The binder covers a stretch of β-strands and the side of a neighbouring helix on a META domain-containing protein from Dyadobacter. The strands are rich in glycine, which leaves their backbone accessible, while the helix presents nonpolar side chains. All structures and binding effects described here are computed, and none has been measured.

Target sequence: MLTLALANLSCRQEASLQRDLELTGSWKLESIVEDNVQMPATNNQLVTSMVFKDKGELEARTASNFISGYYETGQQNTMQIAGGGTQRTETAWGERFINALPAIDHYELKPDRLILYYQNTNQLIFSRMIQ

The starting design is a 125-residue nanobody: QVQLVETGGGLVQTGGSLRLSCKASGRTSIIFAMGWFRQAPGKERDFVAKINWLDGTTTYADSVKGRFTISRDNASNMVYLLMNNLKPEDTAVYYCAAIGWSMGDSTSAEEYDYWGQGTQVTVSS

The predicted pose of the binder on its target:
């Protein structure tokens, strides 16, 4: 009884801490996959980024615009984003990124890779920014 | 998944004041901004005012600027529209609306995802 309770508590705490640490932080957009076409970022496009904060707040930016808002995660790696930002003219790359955000419905997370999925199989693929 | 309920409509004389209220309930964590639209008989639904959840930034239609004030109470998920110096032209059904994604001003009704059922405001001569 006691041994089982202690093991369950330790596993839950460790898994919860790992999950929080893995999503929270700064992420640089490396490529967009739309309709099975992968579009890697060029040097100027590498400034496109997101920051997930520990209380469900988020920030994002392109070369032209700044975005702030909220995210909510759930079971089976579901995600939903609410937010908004500035309305300066975008490149096609920035426009794809901004238009994808409200359509995100789930994510895949590895230590240095984040994939946000939108509109079926479309993807935003990020690497972690180390500061 | 988000429900909006308006209260506070009614009959008021020209020059009078009313305060409309809108309660948001359900999954309110996906709301970024809330606002008010109005529809007069025979007309399309027109933008009145919007307030952003995050920073409190407000936007007003020119026809109400200086007379109407939008505000929110974050703790209660309430949005208010204080309408002063009312004119017969303000007679309409007023709708509360909410949006989860807003780049720029978002003054078009087609951008809003959630709607209340509306409350009648009638301004008599």
């Amino acid at each position: 009884m006691l041994t089982l309770a202690l093991a369950n508590l330790s596993c839950r705490q460790e898994a919860s801490l790992q999950r929080d640490l893995e999503l929270t932080g700064s992420w640089k957009l490396e490529s967009i996959v739309e309709d099975n076409v992968q579009m890697p970022a060029t040097n100027n496009q590498l400034v496109t980024s997101m920051v997930f904060k520990d209380k469900g707040e988020l920030e994002a930016r392109t070369a032209s615009n700044f975005i702030s808002g909220y995210y909510e995660t759930g079971q089976q790696n579901t995600m939903q984003i609410a937010g908004g930002g500035t309305q300066r003219t975008e490149t096609a790359w920035g426009e794809r990124f901004i238009n994808a955000l409200p359509a995100i419905d789930h994510y895949e997370l590895k230590p240095d890779r984040l994939i946000l999925y939108y509109q079926n199989t479309n993807q935003l693929i990020f690497s972690r920014m180390i500061q | 998944q988000v429900q909006l309920v308006e209260t506070g409509g009614g009959l008021v004389q020209t020059g009078g004041s009313l305060r409309l209220s809108c309660k948001a309930s359900g999954r309110t964590s996906i709301i970024f901004a809330m606002g008010w639209f109005r529809q007069a008989p025979g007309k399309e639904r027109d933008f009145v005012a919007k307030i952003n959840w995050l920073d409190g930034t407000t936007t007003y239609a020119d026809s109400v600027k200086g007379r109407f004030t939008i505000s929110r109470d974050n703790a209660s998920n309430m949005v208010y529209l204080l309408m002063n110096n009312l004119k017969p032209e303000d007679t309409a059904v007023y709708y509360c609306a909410a949006i989860g994604w807003s780049m720029g001003d978002s003054t078009s009704a087609e951008e809003y995802d959630y709607w209340g059922q509306g409350t009648q405001v009638t301004v008599s001569s």

Residues are numbered sequentially along each chain, not by an antibody scheme. In the binder's CDR3, Gly100, Ser102 and Gly104 form backbone hydrogen bonds with target Gly83 and Gly85, while Trp101 and Met103 reach target Ile67 and the helix. In CDR1, Arg27 and Ser29 engage target Glu72, and Ile30 and Phe32 rest on the strands, as does Leu54 of CDR2. Each candidate is made from, and compared with, the best design so far, called the reference.

## Candidate 1

G100S with G104W gives a large predicted loss of binding. Both glycines pair with the target's backbone in the reference, but the candidate cannot be placed reliably. A bulky tryptophan may obstruct that pairing, although the two edits are not separated.

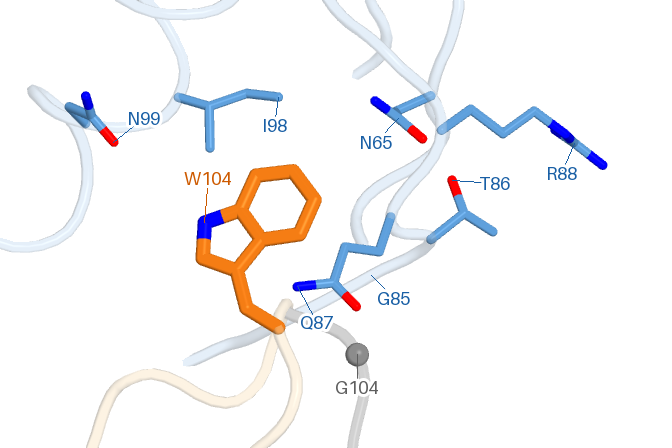
G104W laid onto the reference pose near target Gly85 and Gln87, with the old side chain gray, the new one orange and target residues blue. Here and below, any dashes link polar atoms that lie close in one sampled model; some don't hold up in repeat predictions, and the text doesn't count them.

## Candidate 2

S29G leaves predicted binding about the same and is not kept. Serine's hydrogen bond to target Glu72 gives way to glancing contact with Tyr70, Glu72 and Ala82, suggesting that this bond contributes little.

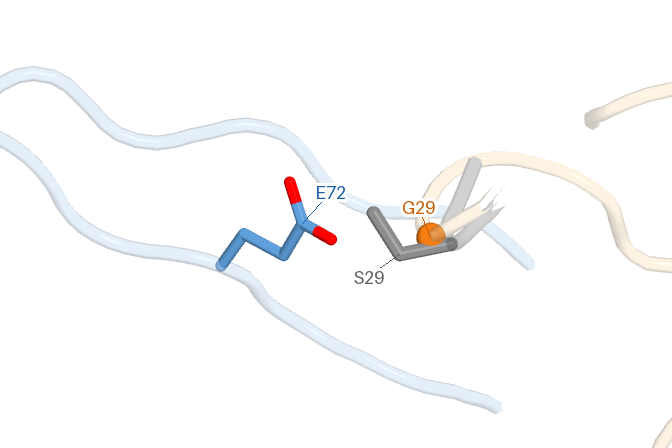
S29G beside target Glu72.

## Candidate 3

Together, L54H and W101F are predicted to boost binding, and both enter the reference. His54 keeps leucine's contact with target Tyr70 but not Ser68. Phe101 holds target Ile67, Gly83, Leu101 and Pro102, exchanging Ala82 for Ile98, and binder Met103 gains target Asn65. The smaller ring may suit this nonpolar patch better, though the edits share the credit. The gain comes despite the loss of binder Arg27's salt bridge and two CDR3 hydrogen bonds.

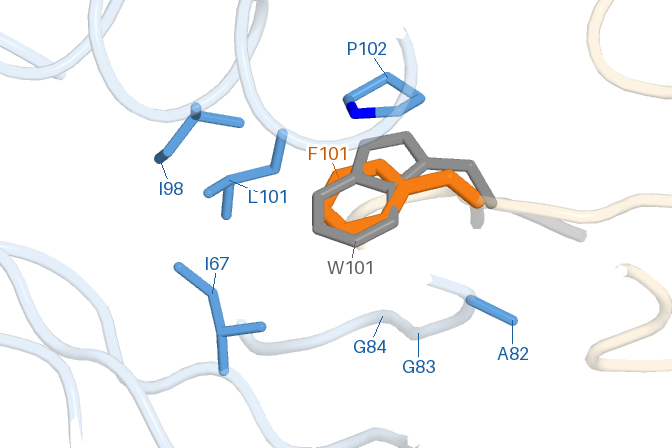
W101F among target Ile67, Ile98, Leu101 and Pro102.

## Candidate 4

H54G and F101W bring a predicted loss. Gly54 only grazes target Tyr70, and the restored tryptophan again touches target Ala82 in place of Ile98. Binder Ser102 regains its bond to target Gly85, while Met103 leaves target Asn65. Poorer packing at either edited position could be responsible.

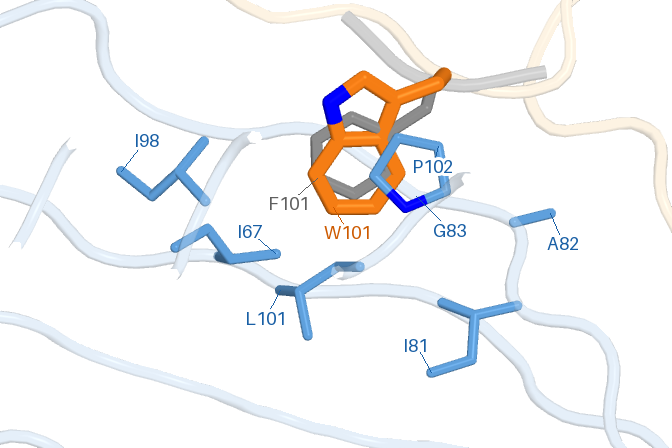
F101W with target Ile67, Ala82 and Ile98.

## Candidate 5

Combining F32G, G100L, S102N and G104D is predicted to diminish binding sharply. No dependable complex emerges. The edits remove a ring from target Ala82, Gly83 and Gly84 and alter all three backbone-pairing residues of CDR3, so several causes are plausible.

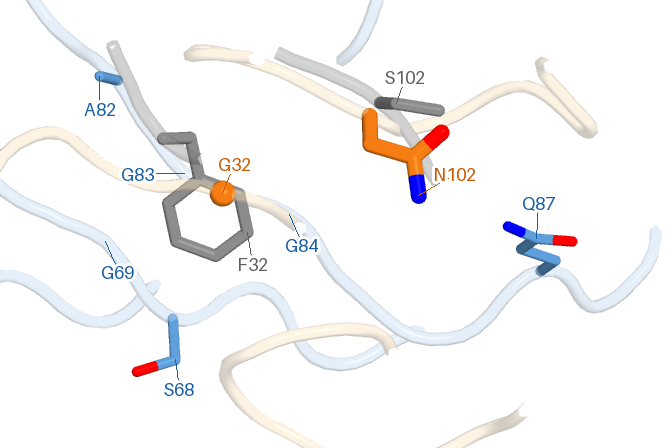
F32G and S102N near target Ala82, Gly83 and Gly84.

## Candidate 6

A large predicted loss follows F101W with M103T, and the binding geometry becomes uncertain. In the reference, Met103 spans target Asn65, Ile67, Gly84, Gly85 and Ile98. Since Trp101 is accommodated in earlier designs, suspicion falls on threonine, which is probably too short and polar to replace methionine.

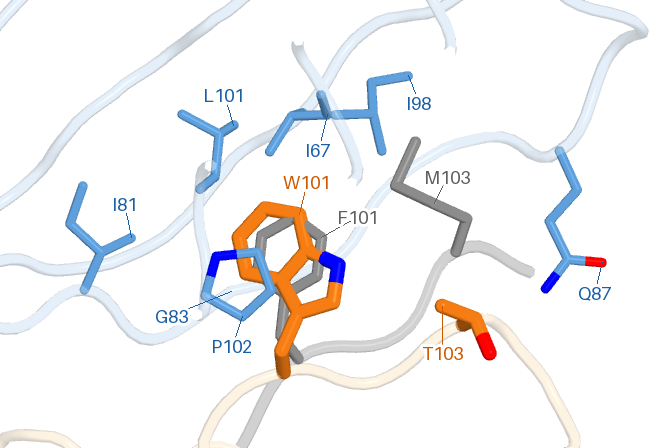
F101W and M103T near target Ile67, Gln87 and Ile98.

## Candidate 7

G104D alone is predicted to diminish binding. Glycine's backbone hydrogen bond with target Gly85 disappears, and aspartate offers only a faint contact with target Gln87. Glycine's small size or conformational freedom probably lets the loop lie against the strand.

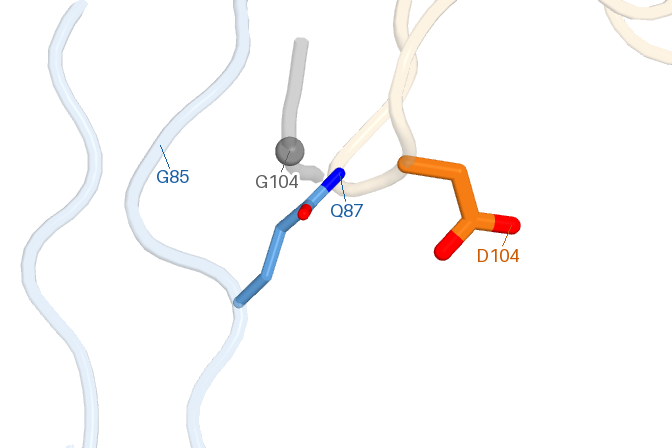
G104D beside target Gly85 and Gln87.

## Candidate 8

I30M and F32W yield a predicted gain and are carried forward. Where isoleucine meets only target Gln80, methionine also reaches Tyr70, Glu72, Ile81 and Ala82. Tryptophan gives up target Ala82, keeps Gly83 and Gly84, and extends over Ser68, Gly69 and Tyr70. Binder Arg27 also recovers its salt bridge. A flexible chain and a broad ring appear well matched to these strands, where glycines let side chains lie close to the backbone.

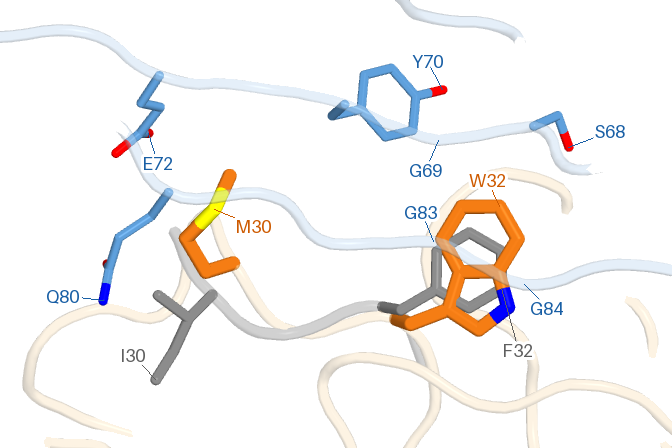
F32W and I30M over target Gly69, Tyr70, Gln80 and Gly83.

## Candidate 9

For R27Y with F101L, the predicted loss is large, and no trustworthy pose is found. Tyrosine cannot reproduce arginine's salt bridge with target Glu72, and leucine offers less surface than phenylalanine to target Ile67 and the helix. Either change could account for the result.

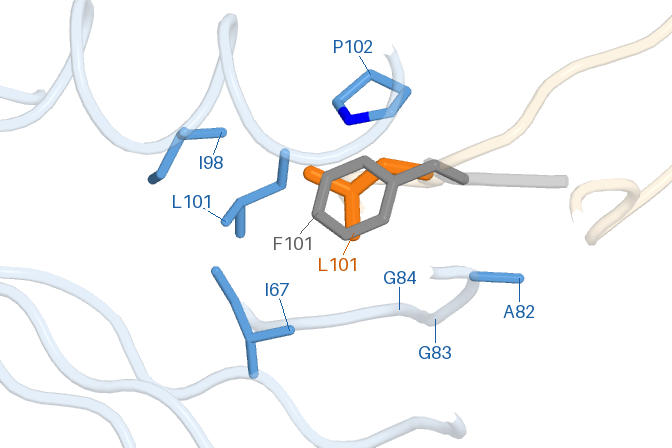
F101L near target Ile67, Ile98 and Leu101.

## Candidate 10

M30N and W32N are predicted to diminish binding. Asn30 merely brushes target Gln80 and Ala82, and Asn32 retains only target Gly83. Binder Arg27 loses its hydrogen bond to target Gln80, although Ser29 gains packing against target Glu72. Small polar amides seem unable to cover the strands as the larger side chains do.

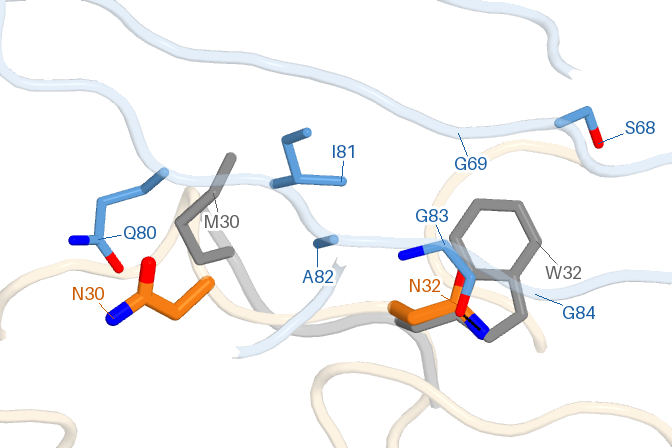
W32N and M30N with target Gln80, Ala82 and Gly83.

## Candidate 11

With S102N, predicted binding is essentially unchanged, and the reference stands. Asparagine keeps the backbone bond to target Gly83 but lacks the one to Gly85, which comes and goes even with serine. Contact through the main chain may explain this tolerance.

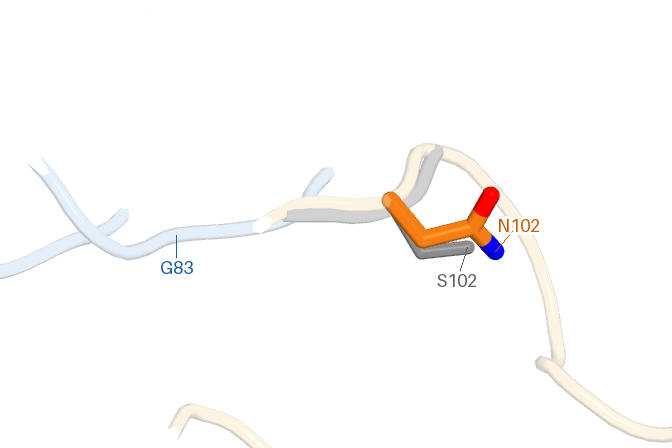
S102N beside target Gly83.

## Candidate 12

M30T, W32F, H54F and G104L together produce a steep predicted loss. The candidate has no well-defined position on the target. Shrinking both CDR1 side chains may uncover the strands, and leucine may disturb the bond to target Gly85, as aspartate does. The effect of H54F, next to target Tyr70, cannot be separated.

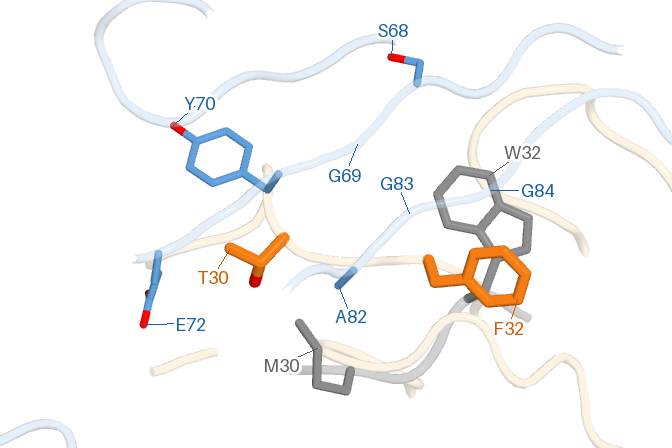
W32F and M30T near target Ser68, Tyr70 and Ala82.

## Candidate 13

R27V with F101I is predicted to diminish binding greatly, leaving the complex unresolved. As in candidate 9, the binder loses both the charge facing target Glu72 and the ring facing the helix, so their individual importance remains open.

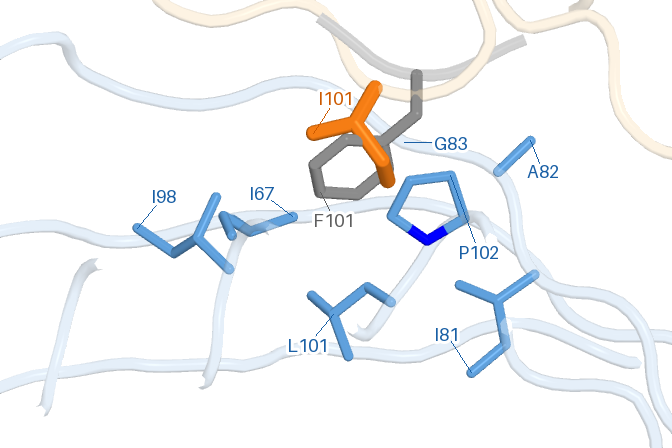
F101I near target Ile67, Ile98 and Pro102.

## Candidate 14

S29G, W32F, S102P and M103F cause a large predicted loss, with no reliable arrangement of the two chains. Proline lacks the amide hydrogen used in backbone pairing, a likely handicap opposite target Gly83 and Gly85. Rigid Phe103 may also fit poorly where methionine lies, and Phe32 offers a smaller ring. Only S29G has been tried alone, with little effect.

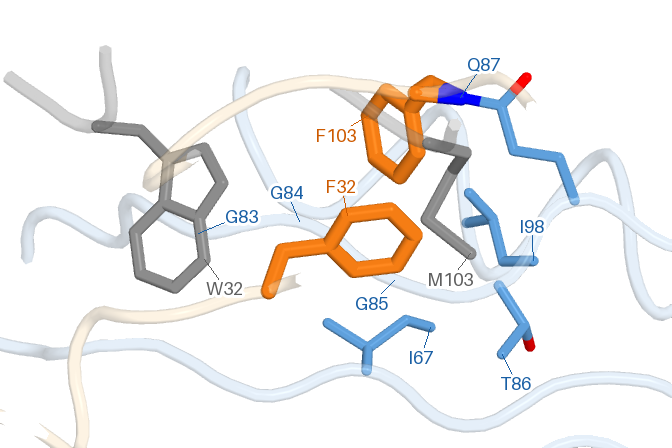
M103F and W32F near target Ile67, Gly84, Gly85 and Ile98.

## Candidate 15

The pair F101I and M103Q is predicted to diminish binding severely. Both original side chains touch target Ile67 and Ile98, whereas the new contacts cannot be assigned with confidence. Removing a ring and adding a polar amide plausibly weakens this hydrophobic cluster.

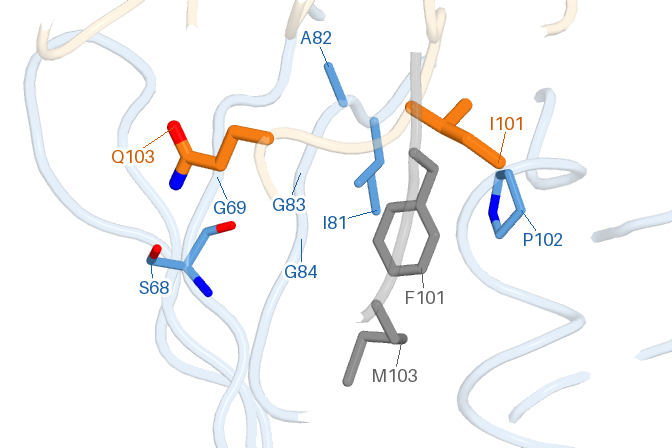
F101I and M103Q laid onto the reference pose near target Ile81, Gly83 and Pro102.

## Candidate 16

G100Q is predicted to boost binding and joins the reference. Glutamine preserves the backbone bond with target Gly83, lies against Ala82, and adds hydrogen bonds to the backbone of target Ile81 and Pro102. Its amide thus links strand and helix, which probably explains the gain. Nearby, binder Trp32 picks up target Ala82, while Met30 withdraws from target Tyr70 and Glu72.

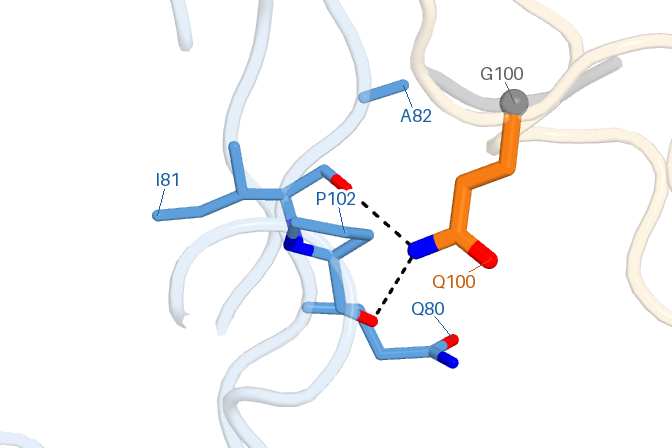
G100Q with target Ile81, Ala82 and Pro102.

## Candidate 17

R27W, M30I, F101M and G104W lead to a large predicted loss and no credible binding mode. The edits remove the charge paired with target Glu72, shorten the side chain over Gln80 to Ala82, replace the ring against the helix and add bulk opposite Gly85. None can be singled out.

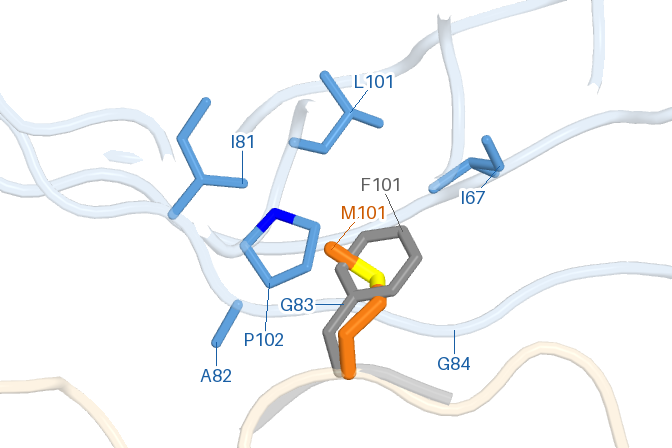
F101M near target Ile67, Leu101 and Pro102.

## Candidate 18

T57S, S102N, S108G and E111D give a predicted gain, and all four are kept. Binder positions 57, 108 and 111 have no persistent target contact before or after, and Asn102 keeps serine's backbone bond to target Gly83. Contact with target Ala82 passes from binder Trp32 to Phe101. These contacts do not explain the gain.

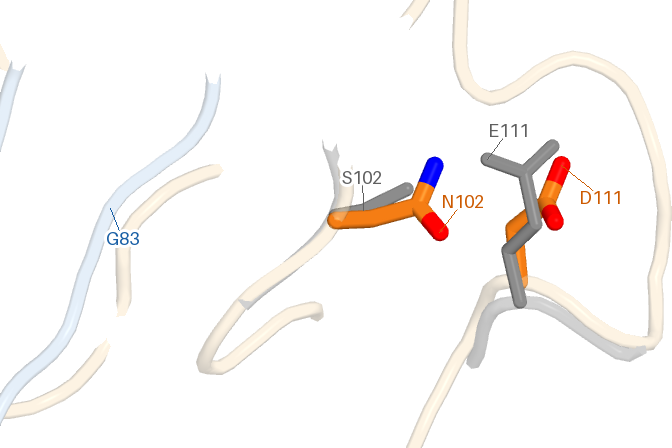
S102N and E111D, with target Gly83.

## The resulting design

Candidate 18 is the best design overall, with a confidently modelled interface and a large predicted gain over the start. It carries I30M, F32W, L54H, T57S, G100Q, W101F, S102N, S108G and E111D.

Final sequence: QVQLVETGGGLVQTGGSLRLSCKASGRTSMIWAMGWFRQAPGKERDFVAKINWHDGSTTYADSVKGRFTISRDNASNMVYLLMNNLKPEDTAVYYCAAIQFNMGDSTGAEDYDYWGQGTQVTVSS

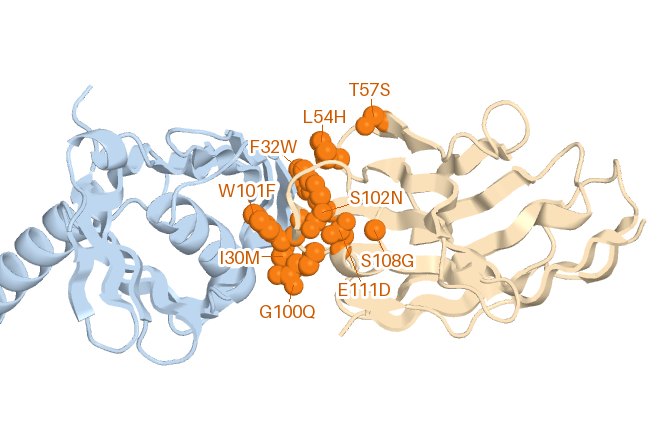
The whole final complex, with the target pale blue, the binder pale orange and side chains that differ from the start as orange spheres.

The predictions favor a CDR3 that pairs its backbone with target Gly83 and Gly85 while covering the nonpolar patch formed by Ile67, Ile98, Leu101 and Pro102. On the binder, this means phenylalanine at 101, a long, flexible methionine at 103 and glycine at 104. Glutamine at 100 adds hydrogen bonds to the target's backbone, and position 102 accepts serine or asparagine. In CDR1, the favored combination spreads Met30 and Trp32 across the strands and keeps the positive Arg27 opposite target Glu72, while Ser29 matters little. Binder His54 rests against target Tyr70, though its benefit is never isolated.

The predictions disfavor aspartate at binder position 104, and every combination with a bulky residue there also fares badly. Other changes to avoid, on the evidence of combined edits only, are small polar residues at 30 and 32, nonaromatic residues at 101, proline at 102, and replacement of Arg27 or Met103.